# Exploring a minibinder for a Flavobacteriales pyrophosphokinase

The binder covers a patch of strands, short helices and loops on 2-amino-4-hydroxy-6-hydroxymethyldihydropteridine pyrophosphokinase from Flavobacteriales, where nonpolar and acidic side chains lie side by side.

Target sequence: MTATHEYYVALGSNMGDREEHLRWAVNYLNQSGTVTARSHRYGNPPMGFDSSEAFENAVVVWRTSLAPEEALSYVLEGERMRGRPRRADGAPYEDRPIDIDLLTWSGKNWESDSLSLPHPRMNERAFVLVPLADVLGDQSVIPEELNTDELIDLGSL

Starting binder, 64 residues: MSKKGSKKEREREREKKARERHIKKLEKRLEELIKEGKDPELAAIVFGLLIQAIRAYEKDFINQ

A model of the two together, with the target as the first chain:
């Protein structure tokens, strides 16, 4: 019996056709497993019509036979295929068409030099927690003090 | 730096209390999920979030 792993995965895009990049990432994850659930897409609407700061984020549930370090390698390769040049983090100043971040692993902990699950910063990011709450069906995971007002539901992924 | 009562110190204390409230909210939610017993996968995710929130809180405000 092949072990099955389940990851909650954050997807983000802040350039180009953001929705297309998110959908590409879903198809990419489906090549090595199955995306079993998807949040809606959430974005920051342009203020004063400055769309250079716009982004879209979603969270998906991905079941795969890939264990944590293999899953990390797989998602990093996906980012590399869409991004030029290659960067590992999702910092805005080193933008890529798609960010794919592992958030949790089958309700378990994983710690290594390259990967910590649950993701160490997920509790700090509205653009992670809002779509995560959506896919979980549980809004209580969002801290009351976290500002979510600028995240708009942009429809289904 | 000895900037007592500064804007930075007040912001840090606010952040610390917000983190404490979030931890308590996750604890309460986890207790409800365990009591209901209907959604062990959600409970496991909430537990992971809780543990991560506690670790981050300790790193940022306790173990300095």
């Amino acid at each position: 019996m092949t072990a099955t792993h389940e990851y909650y995965v954050a997807l983000g895009s802040n350039m180009g056709d953001r929705e297309e990049h998110l959908r590409w990432a879903v198809n990419y994850l489906n090549q090595s497993g199955t995306v079993t659930a998807r949040s809606h897409r959430y974005g920051n609407p342009p203020m004063g019509f400055d769309s250079s700061e716009a982004f879209e984020n979603a969270v998906v549930v991905w079941r795969t036979s890939l264990a944590p370090e293999e899953a990390l390698s797989y998602v990093l390769e996906g980012e590399r295929m869409r991004g030029r040049p290659r960067r590992a983090d999702g910092a805005p100043y080193e933008d890529r068409p798609i960010d794919i971040d592992l958030l949790t692993w089958s309700g378990k902990n994983w710690e290594s030099d390259s990967l910590s699950l649950p993701h160490p910063r997920m509790n700090e990011r509205a653009f992670v927690l809002v779509p995560l709450a959506d896919v979980l069906g549980d809004q209580s995971v969002i801290p009351e003090e976290l500002n979510t007002d600028e995240l708009i539901d942009l429809g289904s992924l | 730096m000895s900037k007592k009562g500064s804007k930075k110190e007040r912001e840090r204390e606010r952040e610390k209390k917000a983190r404490e409230r979030h931890i308590k909210k996750l604890e309460k939610r986890l207790e409800e999920l365990i009591k209901e017993g209907k959604d062990p996968e959600l409970a496991a995710i909430v537990f992971g979030l809780l543990i991560q929130a506690i670790r981050a809180y300790e790193k940022d405000f306790i173990n300095q």

All structures and binding changes here are computed predictions, with nothing measured at the bench. Each step swaps binder residues in the baseline, the best design so far.

## Step 1: Ala44→Asn, Ile45→Asn and Gln52→Met

On the binder's second helix, Ala44 grazes target Gly107, Ile45 rests against target Tyr8, Thr104 and Leu136, and Gln52 meets target Pro118. Do these swaps affect binding?

Result: They seem to: predicted binding weakens sharply, with no reliable placement on the target. Putting polar asparagine into Ile45's largely nonpolar site may be costly, but the three effects cannot be separated.

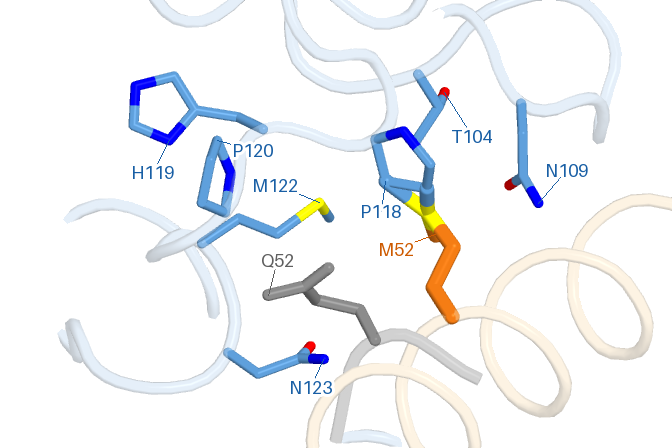
Gln52→Met near target Pro118, Pro120 and Met122, with the old side chain gray, the new one orange and target residues blue. Only one of the repeated predictions is pictured each time, with dashes for its possible hydrogen bonds; only those that persist from model to model count as bonds in the text.

## Step 2: Gln52→Met

Gln52 lies against the target's loop at Pro118. What does methionine alone do to affinity?

Result: It lowers predicted affinity, and the binder's position becomes uncertain. Methionine is a reasonable chemical match for proline, so the contacts leave this loss unexplained.

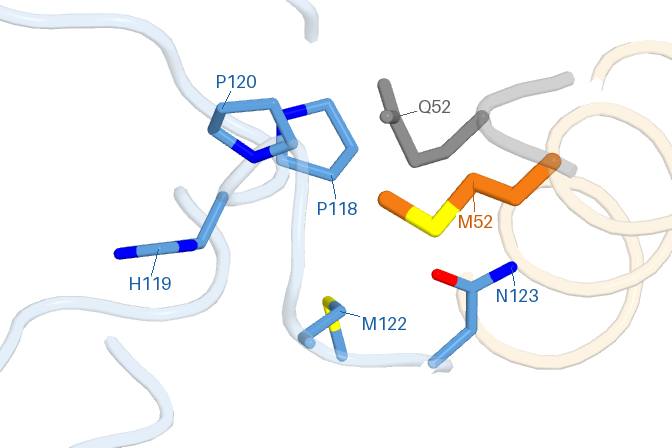
Gln52→Met beside target Pro118, Pro120, Met122 and Asn123.

## Step 3: Arg29→Glu

Arg29, on the first helix, forms a salt bridge with target Asp138 and leans on target Ser140. Is the glutamate variant predicted to strengthen or weaken binding?

Result: It is predicted to weaken it greatly, and no dependable complex emerges. Losing arginine's pairing with Asp138 is the likely cause, perhaps compounded by repulsion between two acids.

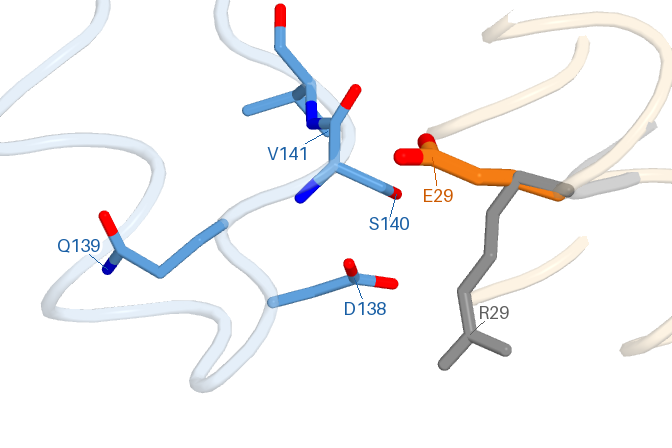
Arg29→Glu overlaid on the baseline pose, near target Asp138 and Ser140.

## Step 4: Leu26→Ile

Leu26, also on the first helix, only brushes target Ser140 and Val141. Could you tell me whether isoleucine improves affinity?

Result: No, predicted affinity drops steeply, leaving no trustworthy pose. Such light contacts hardly explain this. Isoleucine branches closer to the backbone and may disturb the binder's own packing.

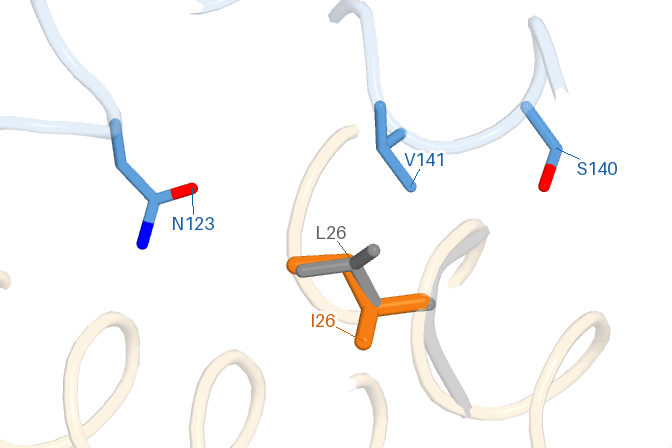
Leu26→Ile overlaid on the baseline pose, near target Ser140 and Val141.

## Step 5: Lys25→Thr

From the first helix, Lys25 lies along target Ser140 and hydrogen-bonds to the backbone of target Ile142. Tell me whether threonine affects binding.

Result: It seems to: predicted binding weakens. Thr25 keeps only a glancing contact with Ser140 and is probably too short to reach the backbone as lysine does.

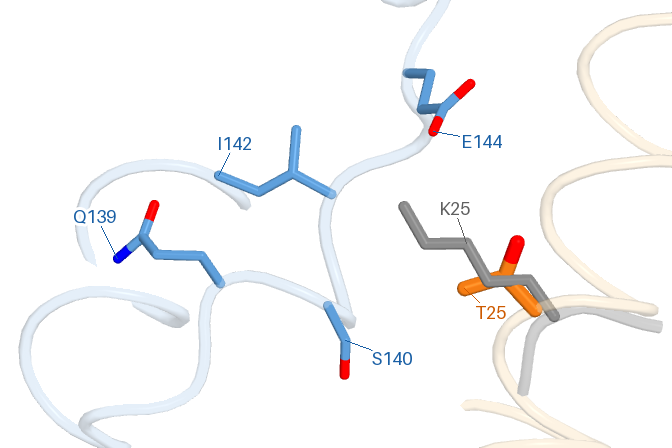
Lys25→Thr beside target Ser140 and Ile142.

## Step 6: Leu49→Gln

Leu49, on the second helix, nestles among target Met122, Leu132 and Val141, while its backbone hydrogen-bonds to target Asn123. What does glutamine do to affinity?

Result: It lowers predicted affinity a great deal, and the binder finds no convincing position. A polar amide probably pays to shed water here without finding partners among these greasy side chains.

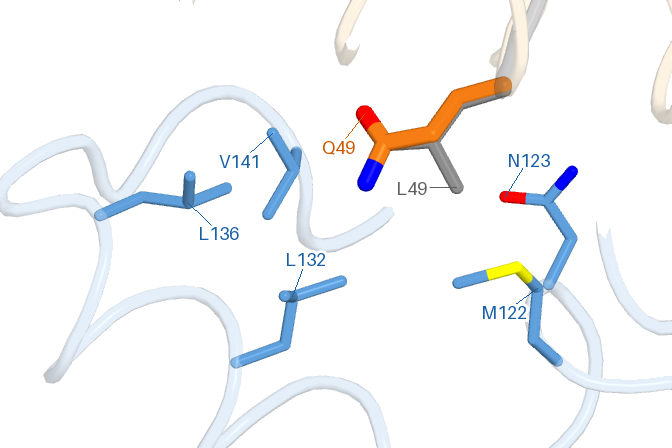
Leu49→Gln overlaid on the baseline pose, among target Met122, Leu132 and Val141.

## Step 7: Ala18→Lys, Arg19→Lys and Leu26→Ile

Along the first helix, Ala18 touches target Glu145, Arg19 has no lasting partner on the target, and Leu26 skims target Ser140 and Val141. Is this variant predicted to strengthen or weaken binding?

Result: It is predicted to weaken it markedly, with no settled pose. Leu26→Ile is already very costly alone, so this says little about either lysine.

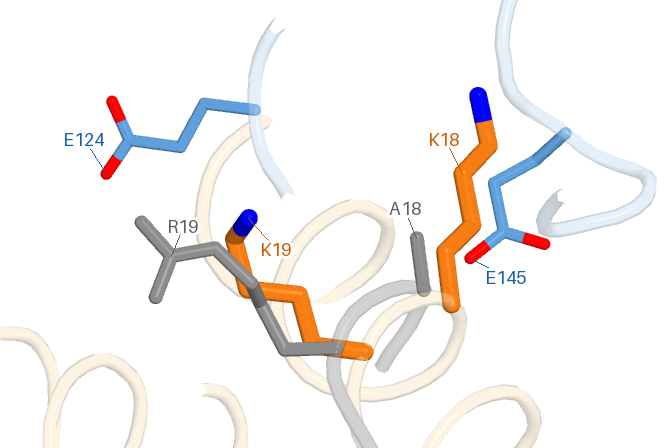
Ala18→Lys and Arg19→Lys with target Glu124 and Glu145.

## Step 8: Arg29→Gln

Glutamine offers a neutral, polar replacement for the arginine that contacts target Asp138 and Ser140. Could you tell me whether it improves affinity?

Result: No, predicted affinity falls a long way, and the placement is unreliable. Glutamine does not repel Asp138, which suggests that losing arginine is damaging in itself.

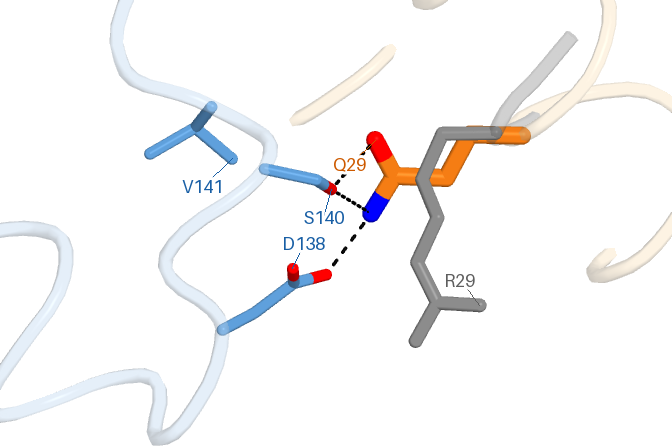
Arg29→Gln near target Asp138, Ser140 and Val141.

## Step 9: Arg29→Lys

Lysine keeps the positive charge that Arg29 presents to target Asp138. Does this swap affect binding?

Result: It seems to: predicted binding weakens severely, again without a credible pose. Charge alone appears insufficient. Arginine's reach and flat guanidinium group, which can donate two hydrogen bonds to a carboxylate, may be what all three replacements lack.

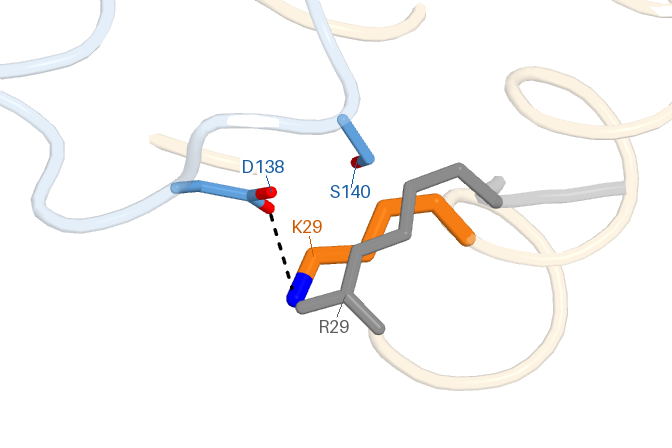
Arg29→Lys near target Asp138 and Ser140.

## Step 10: His22→Tyr, Glu41→Ser and Gln52→Met

His22, on the first helix, contacts target Asn123 and Pro143 and hydrogen-bonds to the backbone of target Val141. On the second, Glu41 sits near the like-charged target Glu6, and Gln52 touches target Pro118. What do these swaps do to affinity?

Result: They raise predicted affinity, and all three enter the baseline. Tyr22 keeps the backbone bond and lies against Val141 and Pro143. Ser41 hydrogen-bonds to Glu6, and Met52 settles against target Pro120, Met122 and Asn123. Meanwhile, the binder's Leu49 loses its bond to Asn123 and its contact with target Leu132.

Replacing repulsion with a hydrogen bond plausibly helps, but no single swap can take the credit. Gln52→Met is unfavorable alone, so its effect may depend on its companions.

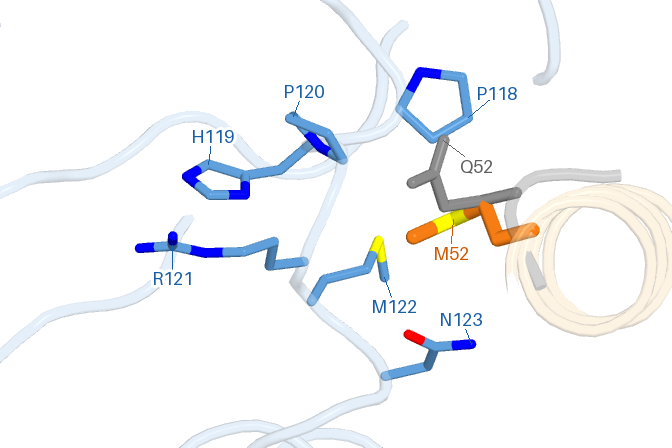
Gln52→Met beside target Pro120, Met122 and Asn123.

## Step 11: Ala18→Leu

Ala18's methyl group sits against target Glu145. Is the leucine variant predicted to strengthen or weaken binding?

Result: It is predicted to weaken it substantially. Despite its size, Leu18 makes only faint contact with target Glu144 and Glu145. A bulky nonpolar group may fit poorly beside this acidic loop.

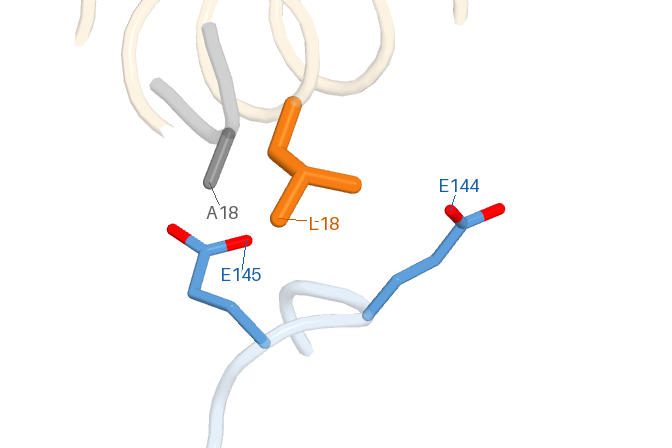
Ala18→Leu beside target Glu144 and Glu145.

## Step 12: Arg21→Ala, Ile45→Leu and Ala53→Phe

Arg21, on the first helix, forms a salt bridge with target Glu145. On the second, Ile45 contacts target Tyr8, Thr104 and Leu136, and Ala53 grazes target Asn123. Could you tell me whether these swaps improve affinity?

Result: No, predicted affinity drops heavily, and no clear pose remains. The missing salt bridge, the altered branching or the added ring could each be responsible.

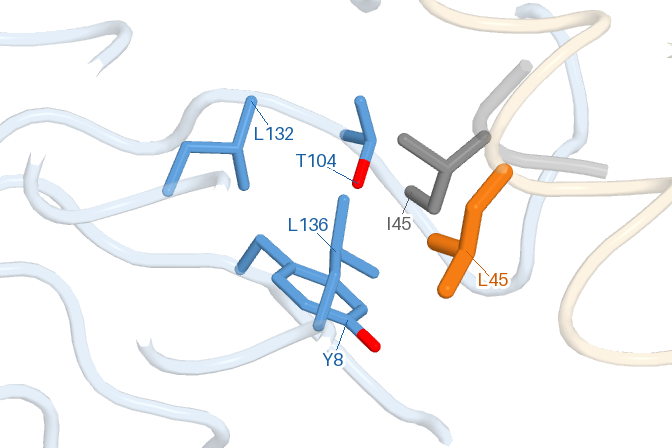
Ile45→Leu among target Tyr8, Thr104, Leu132 and Leu136.

## Step 13: Lys25→Arg

Lys25 still rests on target Ser140 and bonds to the backbone of target Ile142. Tell me whether arginine affects binding.

Result: It seems to: predicted binding weakens. Arg25 hydrogen-bonds to the backbone of both residues, but the binder's Arg29 loses contact with Ser140. With threonine also unfavorable, the site may suit lysine's long, slender shape.

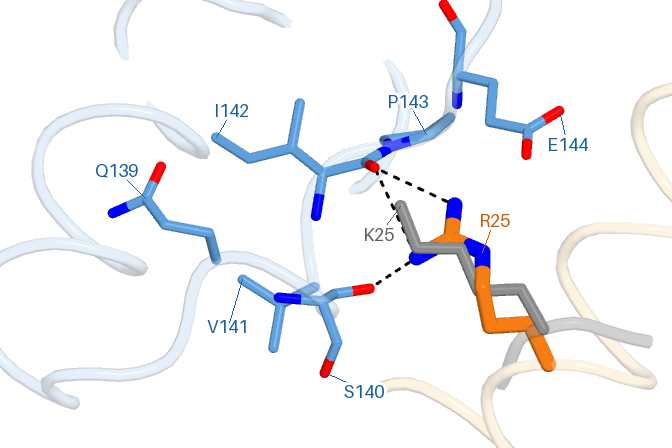
Lys25→Arg beside target Ser140 and Ile142.

## Step 14: Tyr22→Trp, Lys25→Tyr and Ile45→Gln

Tyr22 contacts target Val141 and Pro143, Lys25 engages target Ser140 and Ile142, and Ile45 covers target Tyr8, Thr104 and Leu136. What do these swaps do to affinity?

Result: They lower predicted affinity sharply, leaving the binding arrangement unresolved. Larger rings may crowd the target, and glutamine may suit Ile45's site poorly, though neither effect is isolated.

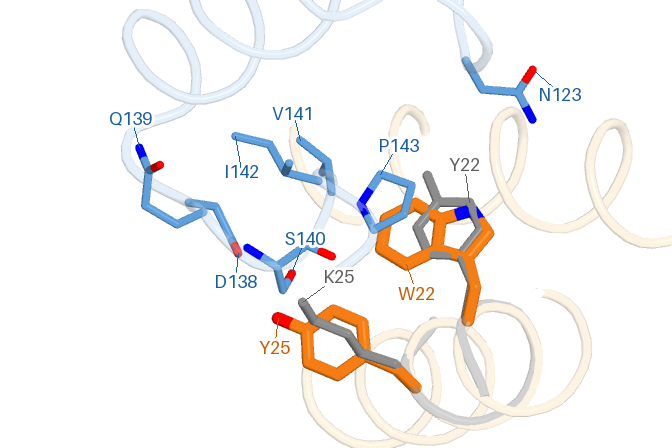
Tyr22→Trp and Lys25→Tyr overlaid on the baseline pose, near target Ser140, Val141, Ile142 and Pro143.

## Step 15: Gly48→Ile

Gly48, on the second helix, has no side chain and no consistent contact with the target. Is the isoleucine variant predicted to strengthen or weaken binding?

Result: It is predicted to strengthen it greatly, and Ile48 joins the baseline. The new side chain fits against target Thr104 and Pro118, while the binder's Lys25 gains a hydrogen bond to the backbone of target Ser140. Isoleucine probably fills a gap with nonpolar surface, and replacing flexible glycine may also steady the helix.

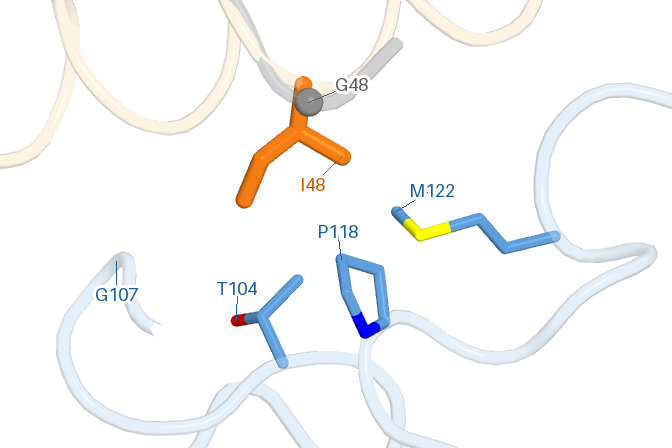
Gly48→Ile beside target Thr104 and Pro118.

## Step 16: Ala18→Pro, Lys25→Ala and Val46→Arg

Ala18 touches target Glu145, Lys25 bonds to the backbone of target Ser140 and Ile142, and Val46, on the second helix, brushes target Val141. Could you tell me whether these swaps improve affinity?

Result: No, predicted affinity falls steeply, without a reliable pose, and the baseline stays. Proline can disrupt a helix, alanine cannot make lysine's hydrogen bonds, and arginine brings charge near a nonpolar residue. Any of these might contribute.

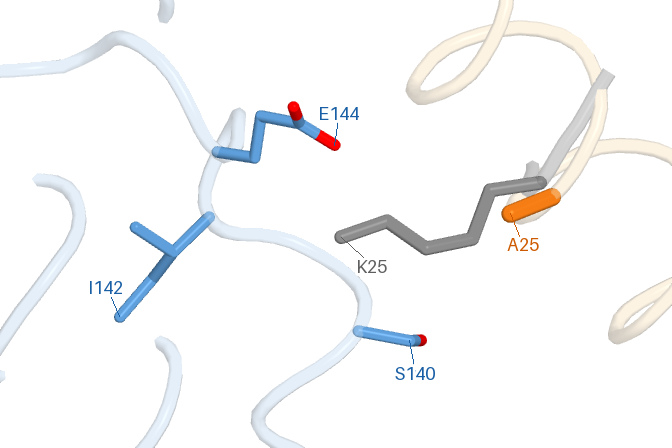
Lys25→Ala overlaid on the baseline pose, near target Ser140 and Ile142.

## What this target wants from a binder

The best design comes from step 15 and carries His22→Tyr, Glu41→Ser, Gly48→Ile and Gln52→Met. It is predicted to bind far better than the starting design, with a confidently modelled interface.

Final sequence: MSKKGSKKEREREREKKARERYIKKLEKRLEELIKEGKDPSLAAIVFILLIMAIRAYEKDFINQ

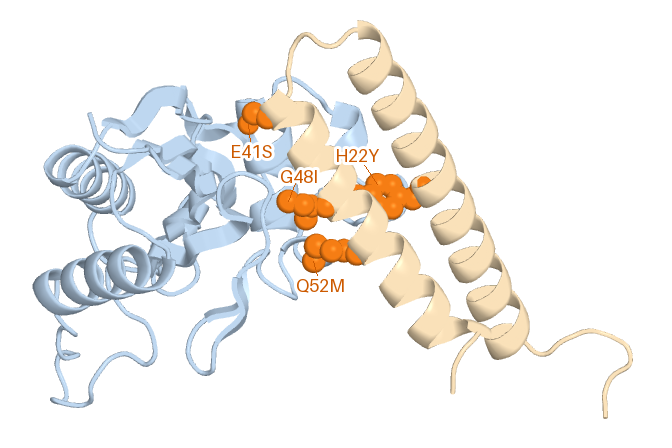
The whole final complex, with the target pale blue, the binder pale orange and side chains that differ from the start as orange spheres.

The predictions favor a nonpolar face on the binder's second helix. Leu42 and Ile45 cover target Leu136, Ile48 meets target Thr104 and Pro118, and Leu49 and Met52 surround target Met122. Ile48 is the only swap shown to help by itself. At the edge, small, neutral Ser41 hydrogen-bonds to target Glu6 and Tyr8.

On the first helix, they favor arginines facing acids: Arg29 with target Asp138, and Arg21 with target Glu144 and Glu145. Lys25 and the aromatic Tyr22 hydrogen-bond to the target's backbone from Ser140 to Ile142. Support for Tyr22, Ser41 and Met52 applies only to the three together.

The predictions argue against a polar side chain at binder position 49, leucine at 18 and, less directly, polar residues at 45. Even the conservative swaps Arg29→Lys, Lys25→Arg and Leu26→Ile weaken predicted binding, so shape appears to matter alongside charge and hydrophobicity.